Student: The target is an Actinomycetes polyketide cyclase/dehydrase/lipid transport protein.

Target sequence: MVDLRLPVRSLRLERIINASVQECFDLSLSVDAHTASMGLSDERAISGVTSGTMKMGESGTWHARHFGLPFRMMSMITAFERPTRFVDEQTRGPFRFGWHEHTLEAQESGATLMVDRVEFKSSLAPLGTTADRVVLDKYMHNLLRQRNDWLKVALAG

Starting minibinder: ELTVEFDVEEDEDTLTVTLEFSEDDDTLVVTITIDKSGGFSQPGLLPDGVSVFPFRIKFRDESYALVVFLTEDGPSFHLFETDPDDQ

Folding the sequences together gives this model.
Amino acid sequence: MVDLRLPVRSLRLERIINASVQECFDLSLSVDAHTASMGLSDERAISGVTSGTMKMGESGTWHARHFGLPFRMMSMITAFERPTRFVDEQTRGPFRFGWHEHTLEAQESGATLMVDRVEFKSSLAPLGTTADRVVLDKYMHNLLRQRNDWLKVALAG
Amino acid sequence: ELTVEFDVEEDEDTLTVTLEFSEDDDTLVVTITIDKSGGFSQPGLLPDGVSVFPFRIKFRDESYALVVFLTEDGPSFHLFETDPDDQ
């Protein structure tokens, strides 16, 4: 059950990728591709599944740099419906709650519509009250955009 | 249950942030003075004109990060929990 004392933040990003849903799904679950796609936050898999492709119920621990500080996050695949949907969730890390749904829909052109929905509860405590969380939302959005830009190039055909 | 009390004093050139962590019978008071002209930016990830001031704080085997964003609308403060086994 989600703690309702702090608001859950929601983000949504859409991207058309010129590749099949199977190609997009499989690359999205590649640990090596995630590492390559997230260079701006210097992400590395350090334990759990550290190479290859993640599957239902598998976990990985990631090191990343945000705001000049090192962070660790453990996440797990909690829904897995190949090739159209998977969910990863933070099981340990900087957020009170972190949930990321990936959905993939085949287009008539043969391309794939990828949709990322991210929900998170960011601060441990409400400091300075409602001091605008737009900055953090923009940061998270820009990280997702960088990942999806990478996928689009990697799968260009 | 962790409780964090928070106070900020601001003058022309500085922010002084005081945090008081309390859990059970343990208490930690941290005072941080921020030079507003300092900080760094992250173009492409953070909005233009935002300066960042990050700090690590340890309390009772837990690790926390205080991140302060200084914007044209003023400062905003964010406290994150980190994994104490971060090595």

Tutor: Every structure and binding effect here is a computed prediction, not a measurement.

Student: What does p.Gly44Thr do to the binder?

Tutor: It is predicted to impair binding. This loop glycine grazes target Asn142 and Arg145, whereas threonine only brushes Phe67. The pose shifts, and binder Leu45 leaves target Leu40 and Tyr139. A branched side chain may suit this loop's shape poorly.

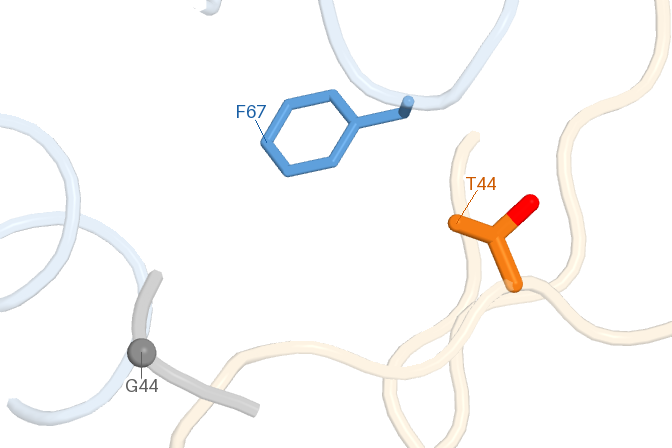
Binder p.Gly44Thr near target Phe67, with the old binder overlaid on the new pose (old side chain gray, new orange, target residues blue). Only one of the repeated predictions is pictured each time, with dashes for its possible hydrogen bonds; a bond that most other predictions lack is treated as absent in the text.

Student: What about p.Phe6Leu with p.His78Gln?

Tutor: They come out ahead in the prediction and give a new parent. In the first strand, Phe6 lies against target Leu127 and Gly128; leucine instead meets Pro126 and Thr129, and both it and binder Val4 form backbone hydrogen bonds with Leu127. In the sixth strand, Gln78 trades histidine's contact with target Arg133 for Leu136 and a hydrogen bond to the Asp132 backbone. Either mutation could be responsible.

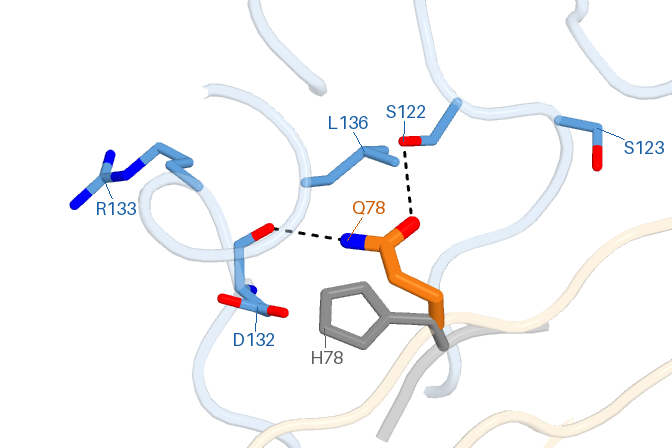
Binder p.His78Gln with target Ser123, Asp132, Arg133 and Leu136.

Student: And p.Leu46Glu, p.Ala65Thr and p.Phe77Tyr?

Tutor: They are predicted to be tolerated, without benefit, so the parent stays. Glu46 keeps leucine's partners, target Phe67 and Tyr139, and Thr65 sits closer against Phe71. Unlike phenylalanine, Tyr77 engages the target loop, hydrogen bonding to the Pro126, Thr129 and Asp132 backbones. Placing a charge beside aromatic rings might offset those gains.

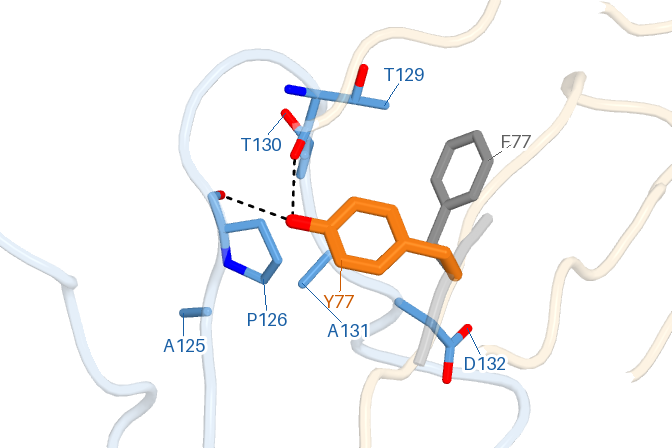
Binder p.Phe77Tyr with target Pro126, Thr129, Thr130, Ala131 and Asp132.

Student: How do p.Glu1Trp and p.Thr82Ile fare?

Tutor: This candidate falls behind in the prediction. Glu1 skims the target's N-terminus, while tryptophan finds no stable partner. Loop residue 82 touches target Phe71 either way. Binder Val4 and Leu6 lose their backbone bonds to target Leu127, which may explain the setback, though neither mutation is isolated.

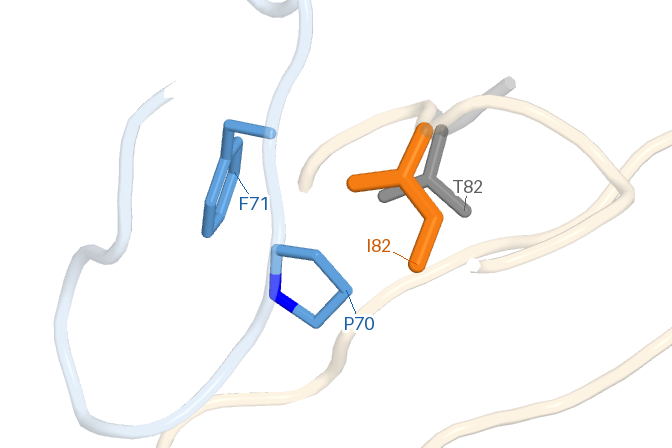
Binder p.Thr82Ile with target Pro70 and Phe71.

Student: What happens with p.Asp86Val?

Tutor: It is predicted to improve binding and is carried forward. Near the binder's C-terminus, aspartate touches target Pro70 and forms a salt bridge with Arg72. Valine touches both and adds Phe71, while binder Asp83 picks up a bridge to Arg72. The likely benefit is extra nonpolar contact with the arginine still paired.

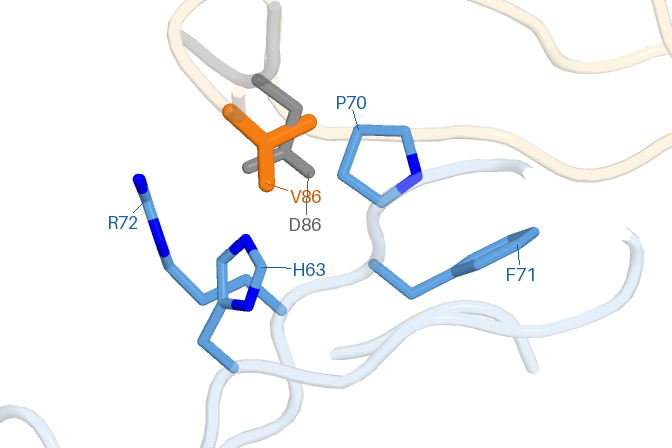
Binder p.Asp86Val with target Pro70, Phe71 and Arg72.

Student: Take p.Val4Ile, p.Pro47Asp and p.Phe77His.

Tutor: The combination is predicted to be advantageous and becomes the parent. Ile4 keeps valine's contacts with target Pro126 and Leu127. Where loop residue Pro47 simply rests on target Lys138, aspartate forms a salt bridge. His77 reaches target Thr129 and Ala131 and bonds backbone to backbone with Asp132, where phenylalanine has no lasting contact. These polar pairings plausibly help, but the credit cannot be divided.

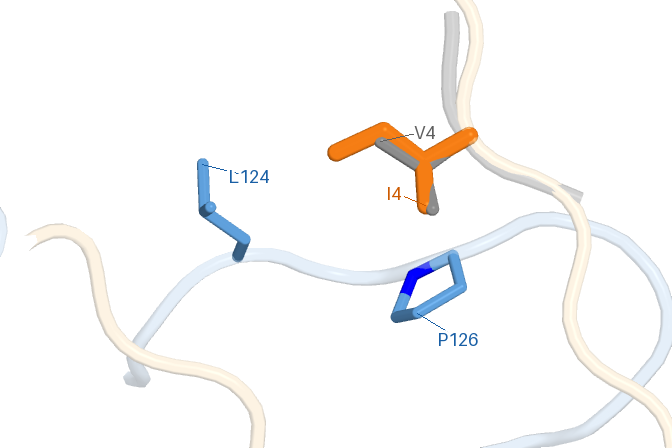
Binder p.Val4Ile with target Leu124 and Pro126.

Student: What of p.Gly44Ile, p.Leu79Ser and p.Gln87Leu?

Tutor: They are predicted to be severely damaging, and no reliable pose emerges. In the parent, the Gly44 and Gln87 backbones hydrogen bond to target Arg145 and His63, respectively. Leu79, in the sixth strand, lies against target Leu124 and Pro126, its backbone bonded to Ser123 and Leu124. Serine would remove much of that nonpolar surface, but any of the mutations could contribute.

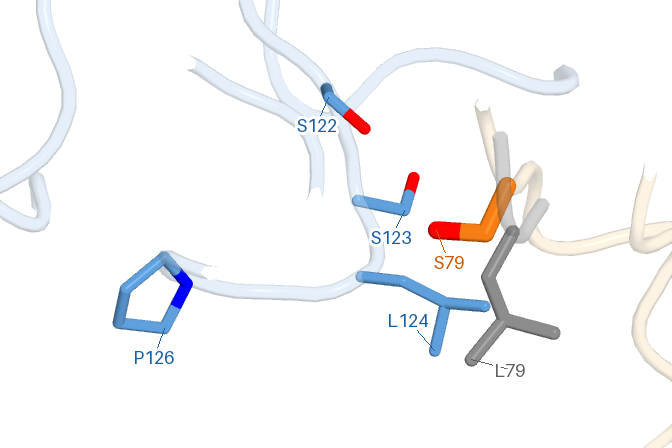
Binder p.Leu79Ser with target Ser123, Leu124 and Pro126.

Student: And p.Glu1Asp with p.Leu79Ile?

Tutor: Predicted binding is essentially unchanged, and the parent stands. Residue 1 gives up only a glancing contact with target Met1. Ile79 lacks leucine's backbone bonds but still covers target Leu124 and Pro126, suggesting that hydrophobic contact matters more here.

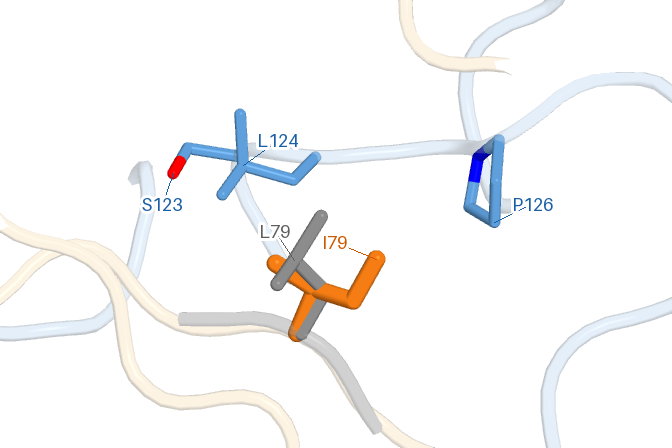
Binder p.Leu79Ile with target Ser123, Leu124 and Pro126.

Student: How about p.Leu45Phe and p.Arg56His?

Tutor: The prediction puts them behind the parent. Phe45 retains leucine's contacts with target Leu40, Tyr139, Asn142 and Leu143. In the fourth strand, the shorter His56 loses arginine's hold on target Leu69. Binder Asp83 also drops its bridge to target Arg92. Either the bulkier ring or the lost reach could be the cause.

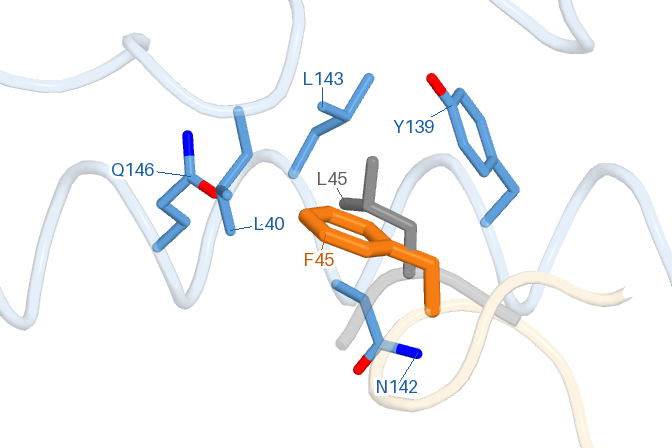
Binder p.Leu45Phe with target Leu40, Tyr139, Asn142 and Leu143.

Student: What does p.Leu79Gln do?

Tutor: It is predicted to impair binding sharply. Glutamine abandons target Ser123, Leu124 and Pro126, touching only Leu127, and binder Ile4 and Leu6 lose their backbone bonds to Leu127. Since isoleucine is tolerated, a hydrophobic residue 79 probably holds this target loop where the first strand can pair with it.

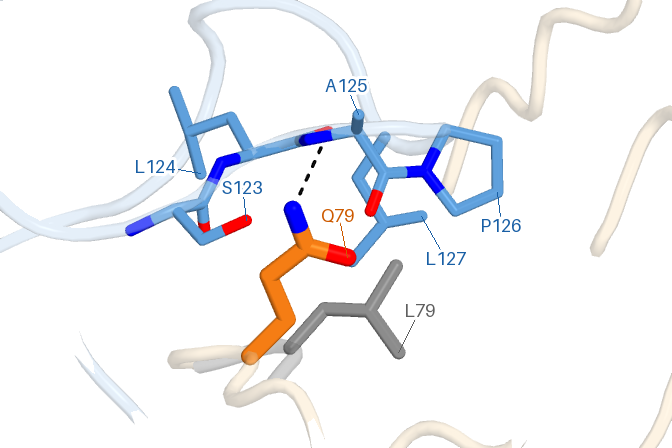
Binder p.Leu79Gln with target Leu124, Pro126 and Leu127.

Student: Consider p.Val67Leu, p.Gln78Val and p.Asp83Glu.

Tutor: They come out far behind in the prediction. Binder Leu67, in the fifth strand, meets target Phe67 just as valine does. Val78 merely grazes target Ala131, losing glutamine's contact with Leu136 and its hydrogen bonds to Ser123 and Asp132, which a nonpolar side chain cannot supply. Glu83 keeps the bridge to target Arg92 but not Arg72. Both polar losses are plausible causes.

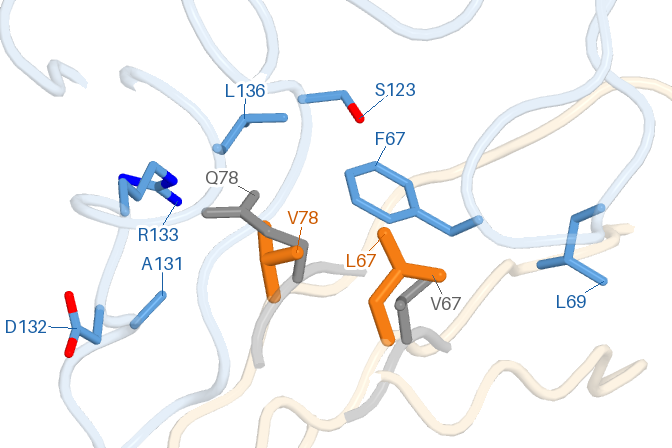
Binder p.Gln78Val and p.Val67Leu with target Phe67, Ser123, Ala131, Asp132 and Leu136.

Student: And p.Glu5Arg?

Tutor: The prediction is neutral, so glutamate stays. Both side chains lie against target Leu127 without forming a salt bridge, so charge seems to matter little at this first-strand position.

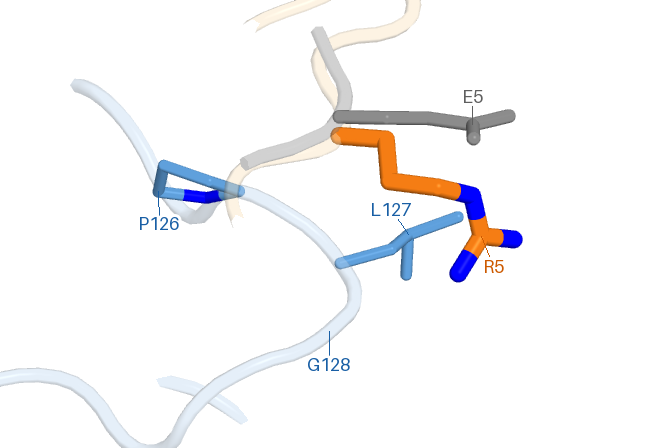
Binder p.Glu5Arg with target Pro126, Leu127 and Gly128.

Student: What about p.Leu45Met?

Tutor: It is predicted to be tolerated, with no gain, and leucine remains. Methionine fills the same site among target Leu40, Tyr139, Asn142 and Leu143 and keeps the backbone bond to Asn142, as suits a flexible hydrophobic side chain of similar size.

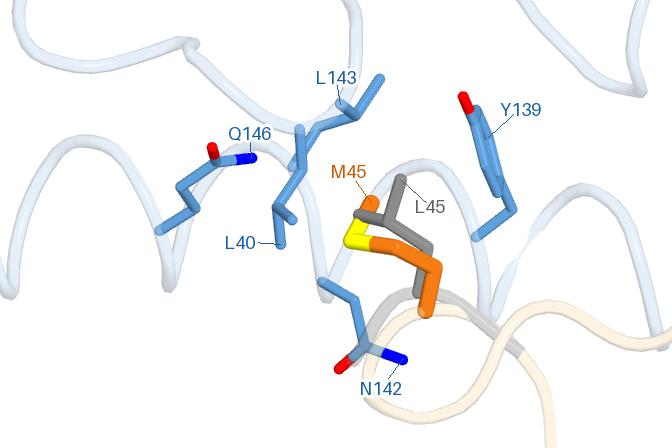
Binder p.Leu45Met with target Leu40, Tyr139, Asn142 and Leu143.

Student: How do p.Glu5Tyr, p.Tyr64Arg and p.Phe80His fare?

Tutor: Predicted binding suffers heavily, and the binder has no dependable placement. In the parent, Glu5 touches target Leu127, Tyr64 in the fifth strand covers Leu124, and Phe80 in the sixth nestles among Phe67, Phe71, Pro94 and Ser123. Bringing charge or polarity to the latter two largely nonpolar sites probably hurts, though the individual effects are unknown.

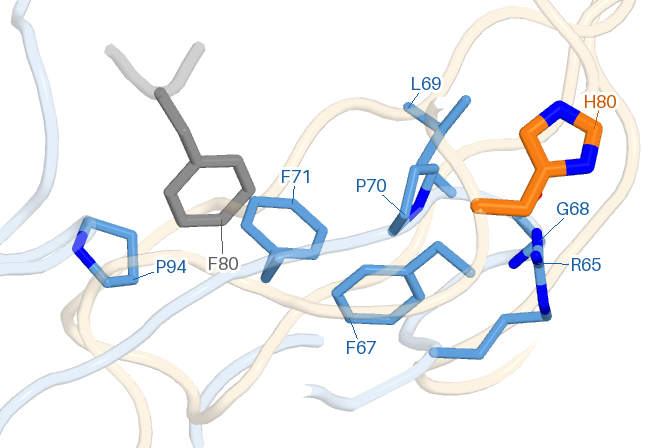
Binder p.Phe80His, overlaid on the parent's pose, with target Phe67, Phe71 and Pro94.

Student: What happens with p.Gly44Glu?

Tutor: It comes out level in the prediction, leaving the parent in place. Glutamate exchanges glycine's backbone bond to target Arg145 for contact with Leu40. Glycine therefore seems dispensable. Threonine's trouble may lie in its branching next to the backbone, although that comparison involves a different parent.

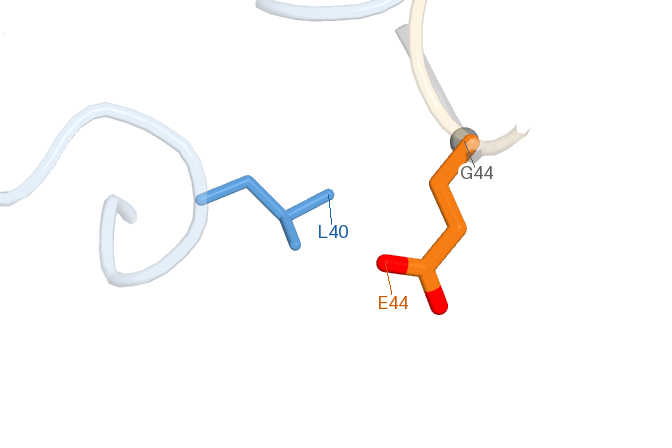
Binder p.Gly44Glu with target Leu40.

Student: And p.Ile4Val, p.Arg56Leu and p.Val86Asp?

Tutor: Together they are predicted to be damaging. Val4 loses isoleucine's contacts with target Pro126 and Leu127, while Leu56 still reaches Leu69. Asp86 only brushes target Pro70, giving up Phe71 and Arg72. That fits valine's earlier advantage, but the loosened first strand may matter too.

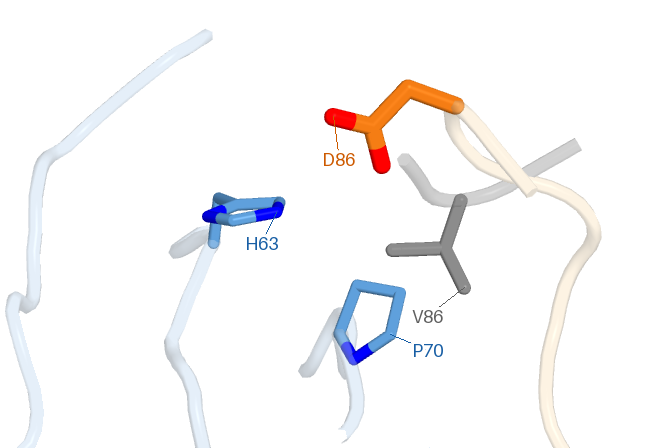
Binder p.Val86Asp with target His63 and Pro70, the old binder overlaid on the new pose.

Student: Which design is best overall?

Tutor: The one carrying p.Val4Ile, p.Phe6Leu, p.Pro47Asp, p.Phe77His, p.His78Gln and p.Asp86Val. It comes out far ahead of the start in the prediction, with a confidently modelled interface.

Final sequence: ELTIELDVEEDEDTLTVTLEFSEDDDTLVVTITIDKSGGFSQPGLLDDGVSVFPFRIKFRDESYALVVFLTEDGPSHQLFETDPDVQ

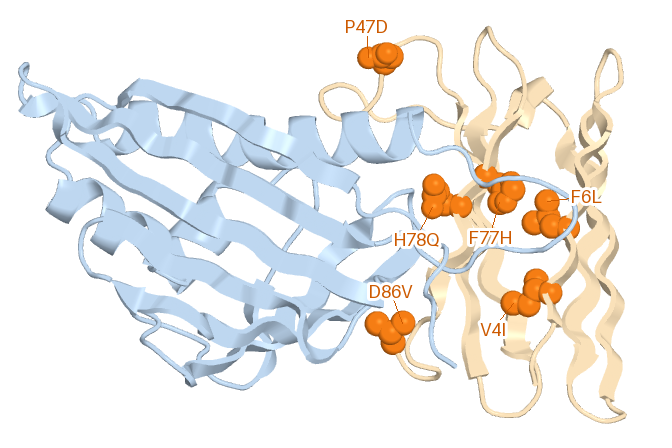
The final complex, with the target pale blue, the binder pale orange and side chains differing from the start as orange spheres.

Student: What does this target want from a binder?

Tutor: The predictions favor hydrophobic binder side chains on its nonpolar patches: leucine or isoleucine at 79 against target Leu124 and Pro126, valine at 86 against Pro70 and Phe71, and leucine or methionine at 45 beside Tyr139. They also favor backbone pairing of binder Ile4 and Leu6 with target Leu127.

From combined mutations, they more tentatively favor keeping binder Tyr64 and Phe80 aromatic, with Gln78 and His77 bonding to the target's Asp132 backbone, Asp47 facing Lys138, and Asp83 facing Arg72 and Arg92. They argue against a polar residue at binder position 79 and, less firmly, against threonine or isoleucine at 44 and stripping the hydrogen bonds from 78.